Target, a DUF4265 domain-containing protein from Acidobacteriaceae: MSESEEEFVKVVIDLPDAEDGVGGEGVWSVKVGEDRYEIRNSPWHTLEINFMDVVRAIASAENKNPVVQEVVRRGGHRAIQIVFCDEGMEKKDVVFARVEELGASCENADGKLYAIDLPPLVDFDSVADYLEECQGMGWLEQRYAAQPQAMGTEDLVN

Starting binder, a 66-residue minibinder: MKIKLTEEQFKEFQRDFLRAAKKEFGDNYLLLYNPGNIDKLTEEERKEVKEFQKFEEKFLKENYGQ

Here is the predicted structure of the unmutated complex.
């Protein structure tokens, strides 16, 4: 059974171009090396960093959370961020059930804003096409990075 | 901030905490959860962020022994 504990560390992702006055995004991580943190949340706002990416992060002071400086290794996950419209709120269970059938997952939260995580082997187009159908029904709006993100700085070693 | 949880506890914590935070701090709880660079906040906003952080620490201590 899964009984092993992990030490989770909160890190901050700066969002200098955030639209809604959100200046940063806190996410949980696991330390995997000196100044290296593996991201364990799918971010809700940034499109630049995904679940299971490894980042370099530095704390400005001993009592502050580390702030992400760069992605050093990609975990291969992608993400689609969605916002439910009022008419779509009652459809959440149906949408999430279908998303899970397609191999993606979403953190359960109470609200309208969600991040859907797509592991490396999940067919992105299948998930995005389904969500486009949902958007056409007026249930939600979606956004995602249209192109693969830049490789991590340590992914270029070889 | 550091916590020690199993993966199952971590997922439960994320869900339950966000629900508790919304109830305690209202619809703006995400701005308190994601304050960005606190040096750019007013003193009143920094105070609210600190109250939120204390709430998170208390939630972790009371429900997960952290």
């Amino acid at each position: 059974m899964s009984e092993s504990e992990e030490e989770f560390v909160k890190v901050v992702i700066d969002l200098p171009d955030a639209e809604d006055g959100v200046g940063g995004e806190g996410v949980w991580s696991v330390k995997v090396g000196e100044d290296r943190y593996e991201i364990r949340n799918s971010p809700w706002h940034t499109l630049e960093i995904n679940f299971m990416d490894v980042v370099r992060a530095i704390a400005s002071a001993e009592n502050k959370n580390p702030v992400v400086q760069e992605v050093v290794r990609r975990g291969g996950h992608r993400a689609i961020q969605i916002v439910f419209c009022d008419e779509g709120m009652e459809k959440k269970d149906v949408v999430f059930a279908r998303v899970e059938e397609l191999g993606a997952s979403c953190e359960n939260a109470d609200g309208k804003l969600y991040a859907i995580d797509l592991p490396p082997l999940v067919d992105f187009d299948s998930v995005a096409d389904y969500l486009e159908e949902c958007q056409g029904m007026g249930w939600l709006e979606q956004r995602y990075a249209a192109q693969p993100q830049a490789m991590g700085t340590e992914d270029l070693v070889n | 901030m550091k916590i020690k949880l199993t993966e199952e506890q971590f997922k439960e914590f994320q869900r339950d905490f966000l629900r508790a935070a919304k109830k305690e701090f209202g619809d703006n709880y995400l701005l308190l959860y994601n304050p960005g660079n606190i040096d750019k906040l007013t003193e009143e906003e920094r105070k609210e962020v600190k109250e939120f952080q204390k709430f998170e620490e208390k939630f972790l201590k009371e429900n997960y022994g952290q």

The binder's N-terminal loop runs along a target strand, hydrogen bonding backbone to backbone with the target's Glu6, Phe8 and Lys10. Hydrophobic side chains cover the target's Phe8 and Trp28, while the first two helices reach its Asn41, Trp44 and Asp110. Every structure and binding outcome here comes from computation, not experiment. Each variant mutates the baseline, the best binder so far.

What does leucine 5 to glutamine do? Leu5, in the N-terminal loop, packs against target Phe8 and shares a backbone hydrogen bond with target Glu6. The mutation is predicted to destabilize the complex, and no reliable pose emerges. A polar amide is probably a poorer cover for the aromatic ring.

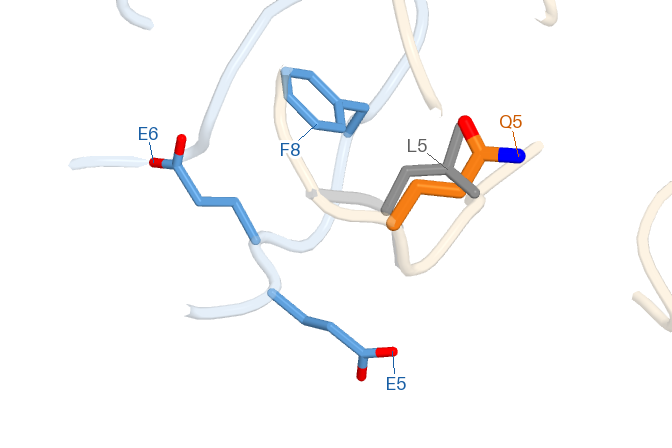
Leucine 5 to glutamine near target Glu5, Glu6 and Phe8, with the old side chain gray, the new one orange and target residues blue. In every panel, a dashed line is a polar contact in that particular model; a bond that most other predictions lack is treated as absent in the text.

How does isoleucine 3 to proline fare? Ile3, in the same loop, lies against target Phe8 and Trp28 and bonds to Phe8's backbone. This variant is more likely to bind, by the model, and becomes the baseline. Pro3 keeps all these contacts, and its ring may stiffen the loop in a suitable shape. Binder Met1 loses its hold, but Tyr29 gains a bond to target Asp110's backbone and Tyr33 meets target Trp44.

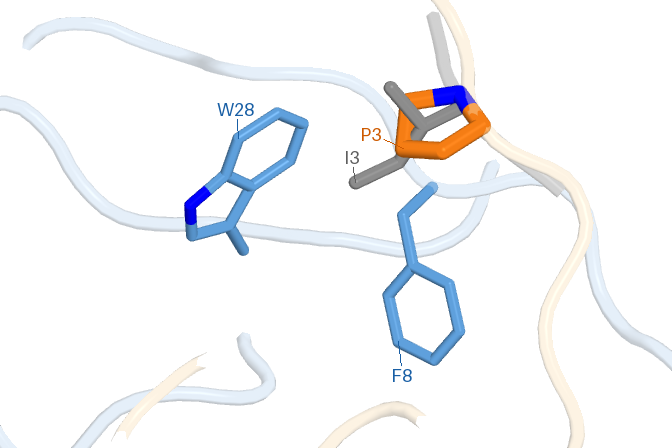
Isoleucine 3 to proline, beside target Phe8 and Trp28.

What about glutamine 14 to glutamate? Gln14, on the first helix, hydrogen bonds to target Asn41. The model finds the variant far less likely to bind and cannot place it with confidence. The added charge may be unwelcome in this setting, but glutamate can still accept a hydrogen bond, so the contacts leave the result unexplained.

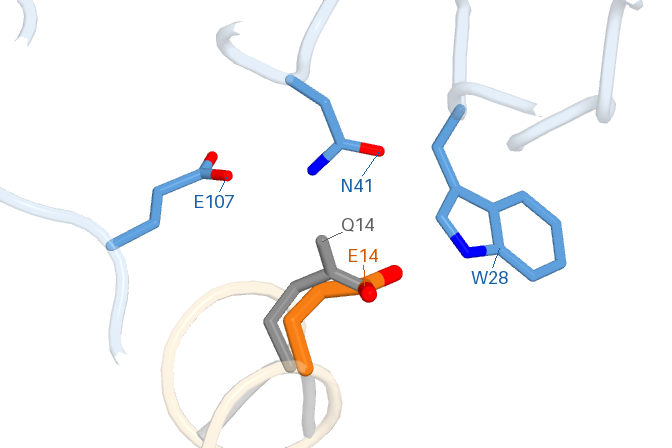
Glutamine 14 to glutamate, overlaid on the baseline pose near target Trp28, Asn41 and Glu107.

What follows from lysine 4 to methionine, phenylalanine 13 to asparagine and leucine 31 to phenylalanine together? Lys4 lies against target Glu5 and Glu7, Phe13 rests on target Trp28, and Leu31 grazes target Val22. The set is predicted to destabilize the complex greatly, leaving no dependable pose. Losing a positive charge beside glutamates or a ring beside tryptophan could each hurt, but the effects cannot be separated.

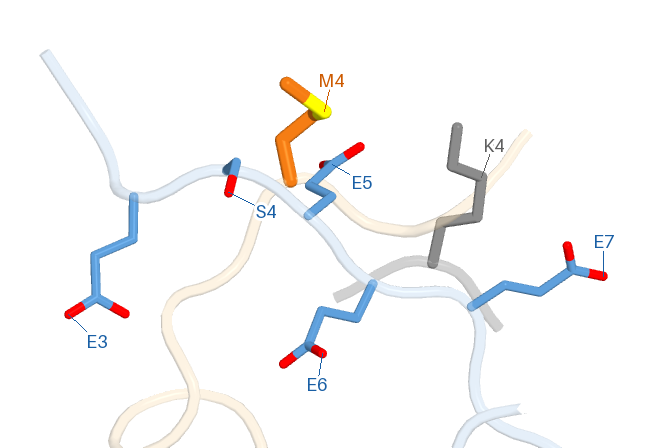
Lysine 4 to methionine, overlaid on the baseline pose near target Glu5 and Glu7.

What happens with tyrosine 29 to glycine? Tyr29, on the second helix, hydrogen bonds to the backbone of target Ala109 and Asp110. Binding becomes much less likely, by the model, and the pose is uncertain. Glycine has no side chain to reach that target loop, and it may also loosen the helix.

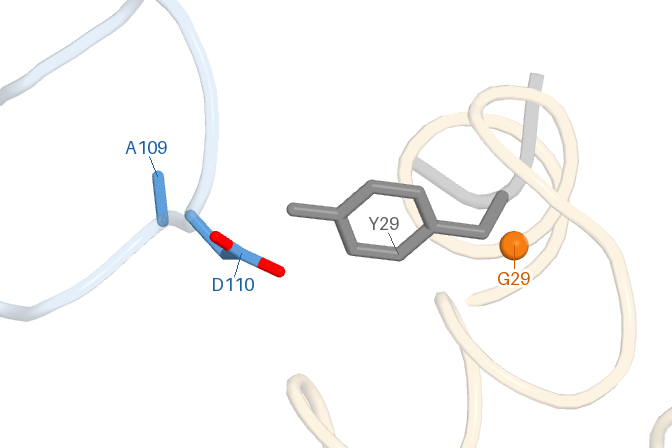
Tyrosine 29 to glycine, overlaid on the baseline pose near target Ala109 and Asp110.

And tyrosine 33 to methionine, a turn further along? Tyr33 touches target Trp44, hydrogen bonds to target Trp28 and makes a backbone bond to target Lys10. The prediction is a strongly destabilized complex with no settled pose. Methionine has neither the flat ring nor the hydroxyl, a pairing that probably suits a spot between two tryptophans.

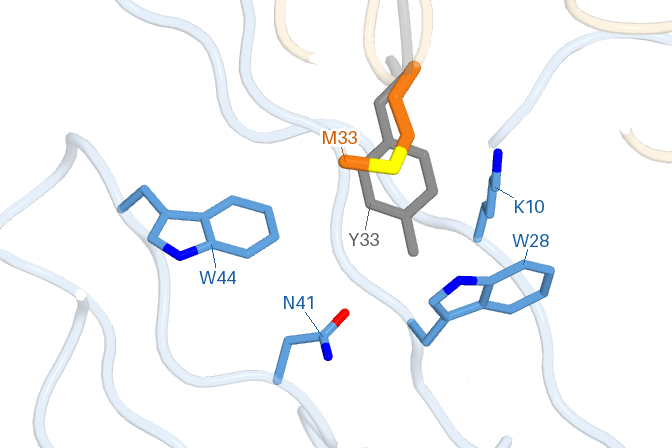
Tyrosine 33 to methionine, overlaid on the baseline pose near target Lys10, Trp28 and Trp44.

How does the first helix take phenylalanine 10 to tryptophan, leucine 18 to aspartate and arginine 19 to asparagine? Phe10 sits against target Phe8, Trp28 and Arg40, Leu18 meets target Trp44, and Arg19 has no lasting contact. The variant is far less likely to bind, by the model. It adopts a different pose, with Trp10 leaving target Trp28 and reaching target Val30 and Phe51. Asp18 sets a charge against target Trp44, and Asn19 remains free. Either the larger ring or that charge could be responsible.

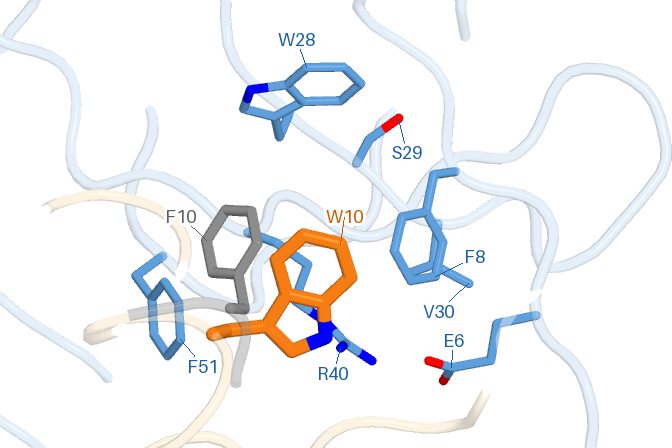
Phenylalanine 10 to tryptophan, with the old binder overlaid on the variant's pose near target Phe8, Trp28, Val30, Arg40 and Phe51.

What comes of proline 3 to phenylalanine? Pro3 covers target Phe8 and Trp28 and bonds to Phe8's backbone. The mutation is predicted to destabilize the complex. Phe3 keeps the same partners, but binder Leu5 comes off target Phe8 and binder Phe13 off target Trp28, suggesting that the bulky ring crowds its neighbors.

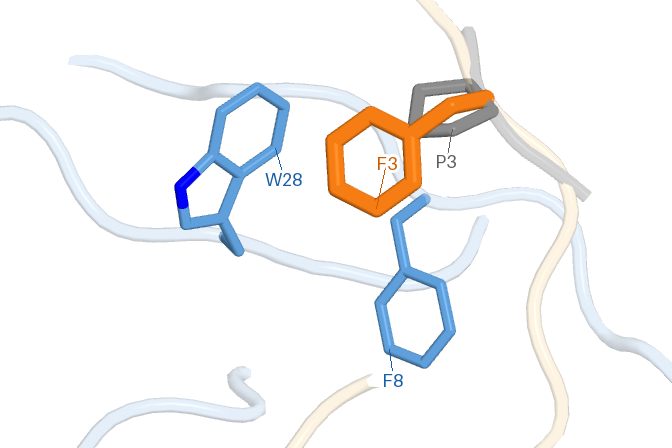
Proline 3 to phenylalanine, beside target Phe8 and Trp28.

What is the effect of glutamate 7 to threonine, arginine 19 to lysine, asparagine 28 to lysine and isoleucine 38 to glutamate? Binder Glu7 only brushes target Glu3, and the other three have no regular partner. Together they are predicted to stabilize the complex, and all four enter the baseline. Thr7 grazes target Glu6, Lys19 meets target Asp110, Glu38 lightly touches target Lys64, and Lys28 stays free. Better charge matching around the rim is plausible, though no single mutation can take the credit.

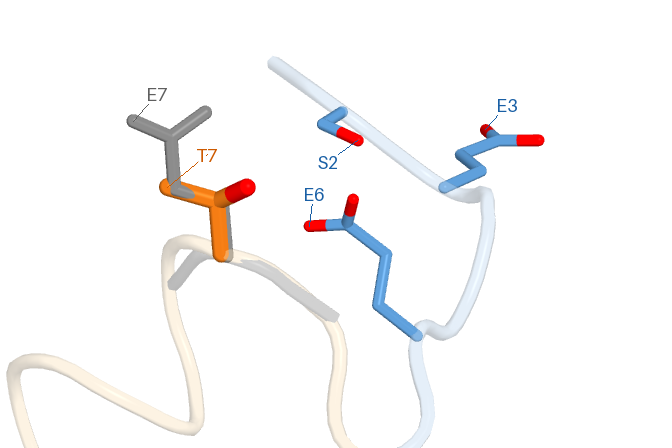
Glutamate 7 to threonine, near target Ser2, Glu3 and Glu6.

Where do phenylalanine 10 to tyrosine, lysine 22 to glutamate, asparagine 34 to methionine and aspartate 39 to glutamine lead? Phe10 contacts target Phe8, Trp28 and Arg40, and Lys22 skims target Asp110 and Gly111. In the loop after the second helix, Asn34 lies on target Glu25 and Gly26, and Asp39 forms a salt bridge with target Lys64. By the model, this variant is much less likely to bind and has no trustworthy pose. Removing the salt bridge and placing an acid near target Asp110 are both possible causes.

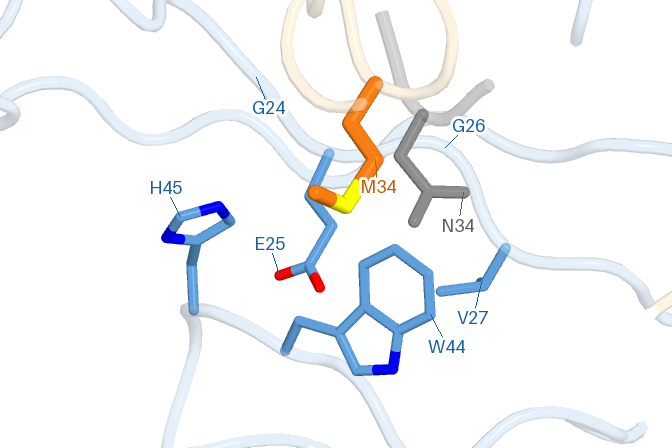
Asparagine 34 to methionine, near target Glu25, Gly26 and Trp44.

What if the variant combines phenylalanine 13 to isoleucine, glutamine 14 to asparagine, lysine 19 to leucine and glutamate 56 to lysine? Phe13 rests on target Trp28, Gln14 grazes target Trp28 and Asn41, and Lys19 meets target Asp110. Glu56, on the third helix, pairs with target Lys10. A large destabilization is predicted, with no clear pose. Lys56 would face a like charge and Phe13's ring is gone, but the blame cannot be assigned.

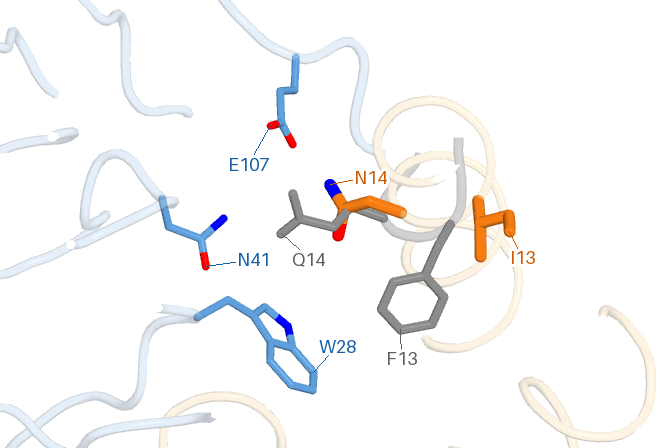
Glutamine 14 to asparagine and phenylalanine 13 to isoleucine, overlaid on the baseline pose near target Trp28, Asn41 and Glu107.

What does phenylalanine 10 to isoleucine do alone? Phe10 still lies against target Phe8, Trp28 and Arg40. The variant is about as likely to bind, by the model, so the baseline stands. Ile10 keeps both aromatic partners, while binder Thr7 bonds to target Arg40 and binder Lys11 reaches target Phe51 and Glu107. These gains may offset the loss of Tyr33's bond to target Trp28 and Asp39's salt bridge.

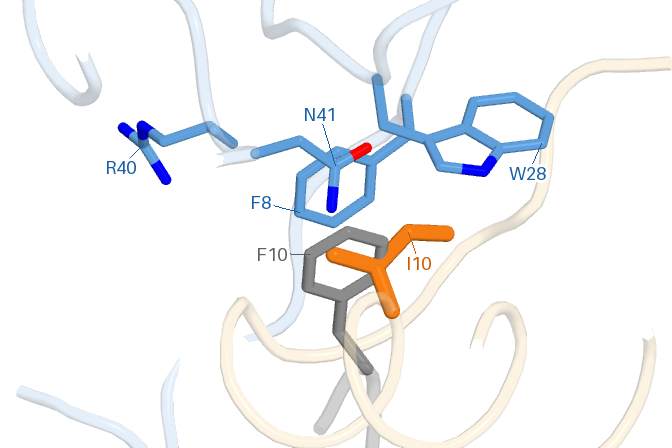
Phenylalanine 10 to isoleucine, near target Phe8, Trp28 and Arg40.

How about lysine 2 to leucine, lysine 4 to isoleucine and phenylalanine 10 to tryptophan? Both lysines lie against target Glu7, Lys2 also touches target Val9, and Phe10 covers target Phe8, Trp28 and Arg40. The three are predicted to destabilize the complex severely, and the binder finds no convincing placement. Two positive charges vanish beside an acidic stretch, and tryptophan may be too large, though neither effect is isolated.

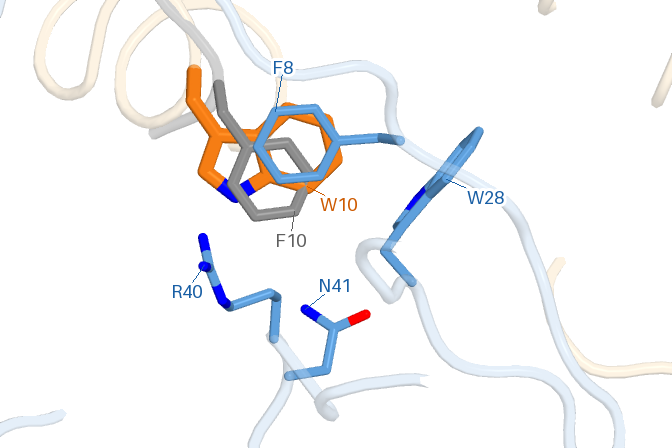
Phenylalanine 10 to tryptophan, overlaid on the baseline pose near target Phe8, Trp28 and Arg40.

What results from glutamate 8 to lysine, glutamine 14 to glutamate and glutamate 56 to glutamine? Binder Glu8 has no stable contact, Gln14 skims target Trp28 and Asn41, and Glu56 makes its salt bridge with target Lys10. The model rates this variant more likely to bind, and it becomes the baseline.

Glu14 hydrogen bonds to target Asn41, Gln56 trades the salt bridge for a light touch on target Trp28, and Lys8 stays free. Binder Leu30 gains target Ala109 and Asp110, and Tyr33 packs against target Trp28. Meanwhile Phe10, Leu18 and Lys19 leave target Arg40, Trp44 and Asp110, respectively. Glu14 alone fared badly earlier, so its effect seems to depend on context; removing two other acids may offset its charge.

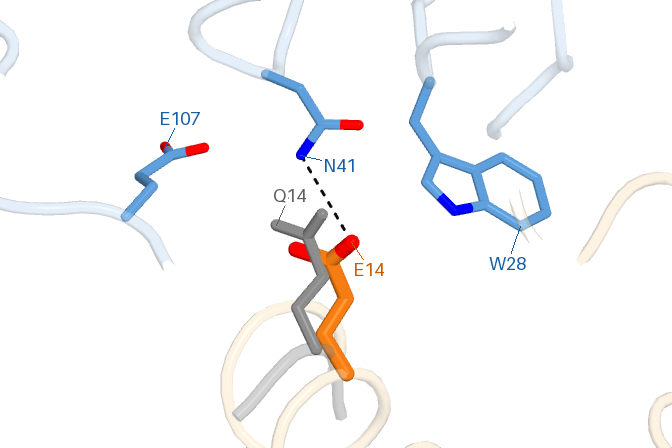
Glutamine 14 to glutamate, near target Trp28, Asn41 and Glu107.

What is predicted for proline 3 to arginine? Pro3 remains on target Phe8 and Trp28. The variant is far less likely to bind, by the model. Arg3 keeps the backbone bond and target Trp28 but no longer packs against target Phe8. Binder Lys2 also loses target Val9, and Asn34 its backbone bond to target Gly26. A long, charged side chain seems ill suited to this aromatic patch.

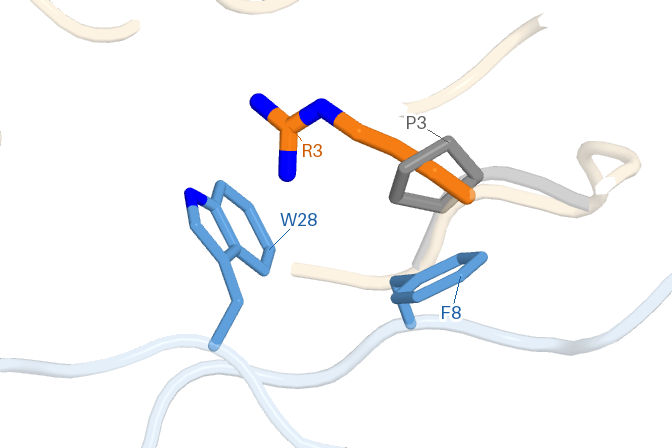
Proline 3 to arginine, beside target Phe8 and Trp28.

How does asparagine 37 to alanine turn out? Asn37, in the loop after the second helix, only brushes target Val12, Asp14 and Val67. Trimming it is predicted to destabilize the complex. Ala37 still grazes the valines, but binder Asp39 loses its hydrogen bond to target Ser60 and its salt bridge to target Lys64. Asparagine may shape the loop that positions Asp39.

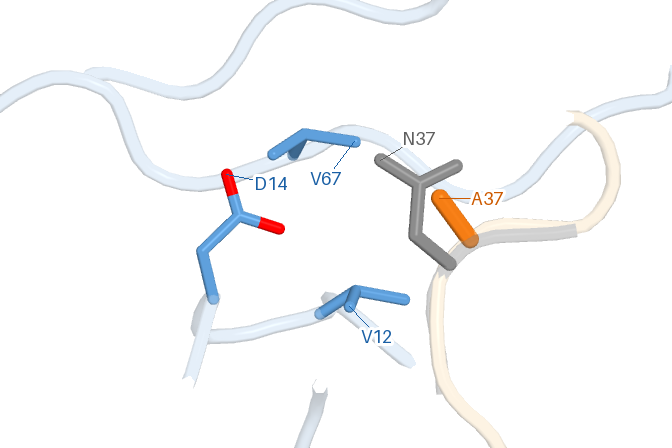
Asparagine 37 to alanine, near target Val12, Asp14 and Val67.

What do lysine 2 to proline, phenylalanine 10 to leucine and glutamate 14 to phenylalanine do together? Lys2 touches target Glu7 and Val9, Phe10 covers target Phe8 and Trp28, and Glu14 bonds to target Asn41. The model makes binding much less likely. Pro2 loses target Val9, Leu10 keeps both partners, and Phe14 replaces the hydrogen bond with packing against target Asn41, Trp44 and Glu107. Despite gains elsewhere, Leu30 leaves target Ala109 and Asp110 and Tyr33 stops packing on target Trp28, so a displaced second helix may contribute.

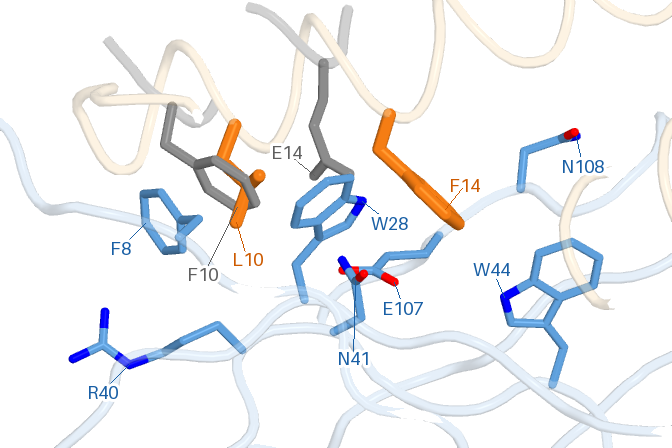
Glutamate 14 to phenylalanine and phenylalanine 10 to leucine, near target Phe8, Trp28, Asn41 and Trp44.

What does phenylalanine 10 to isoleucine do on this baseline? Phe10 now contacts only target Phe8 and Trp28. The mutation, neutral before, is predicted to destabilize the complex greatly. Ile10 keeps both partners, and the binder gains contacts with target Arg40, Trp44 and Glu107. Again, however, Leu30 loses target Ala109 and Asp110, and Tyr33 its packing on target Trp28. The earlier baseline lacked those contacts, which may explain why it tolerated the smaller side chain.

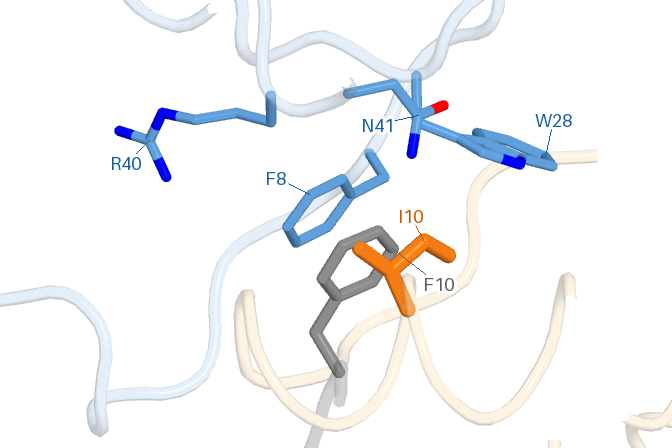
Phenylalanine 10 to isoleucine, near target Phe8, Trp28, Arg40 and Asn41.

And leucine 5 to methionine? Leu5 lies on target Phe8 and bonds to target Glu6's backbone. This variant is less likely to bind, by the model. Met5 preserves both contacts, and small shifts elsewhere add more than they remove, so the contacts do not explain the result. Branched leucine may simply fit better than flexible methionine or glutamine.

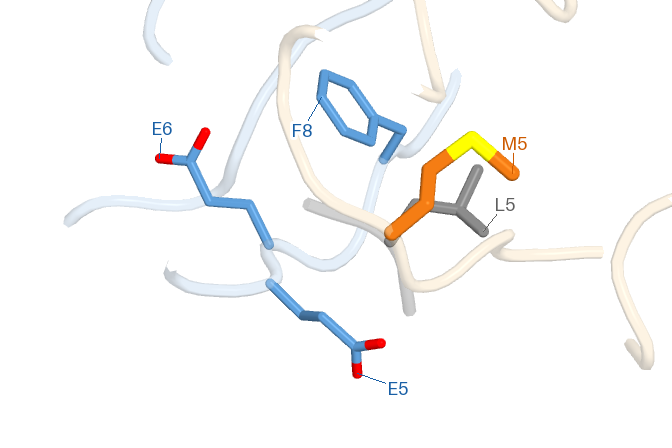
Leucine 5 to methionine, near target Glu5, Glu6 and Phe8.

The best design overall is far more likely to bind than the start, by the model, and its interface is predicted with confidence. It carries Pro3, Thr7, Lys8, Glu14, Lys19, Lys28, Glu38 and Gln56.

Final sequence: MKPKLTTKQFKEFERDFLKAAKKEFGDKYLLLYNPGNEDKLTEEERKEVKEFQKFQEKFLKENYGQ

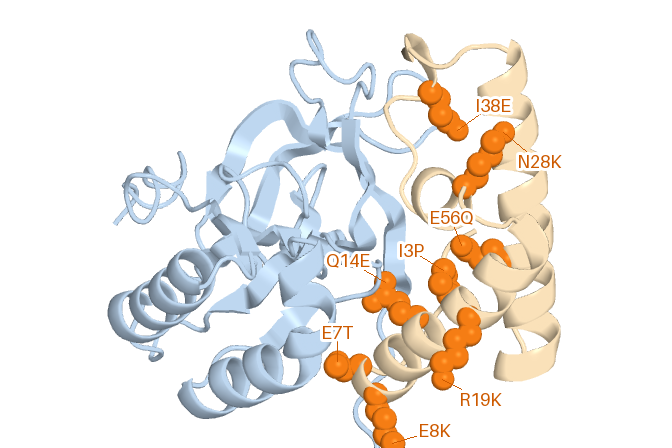
The final complex, with the target pale blue, the binder pale orange and side chains that differ from the start as orange spheres.

For this target, the predictions favor a binder that pairs its N-terminal backbone with the target's Glu6 and Phe8 and covers the target's Phe8 and Trp28 with well-fitted nonpolar side chains: proline at 3, leucine at 5 and phenylalanine at 10. On the second helix, they favor tyrosines at 29 and 33, with Leu30 against target Trp44, Ala109 and Asp110. In the following loop, Asn34 and Pro35 bond to target Gly26's backbone, Asn37 appears to help Asp39 reach target Ser60 and Lys64, and Lys40 pairs with target Asp14.

With less certainty, they favor lysines at 2 and 4 beside target Glu7 and a polar partner for target Asn41 at 14, where glutamate works only in some contexts. They disfavor bulk or charge at 3, glutamine or methionine at 5, removing either tyrosine, and mutations that add contacts while pulling the second helix out of place.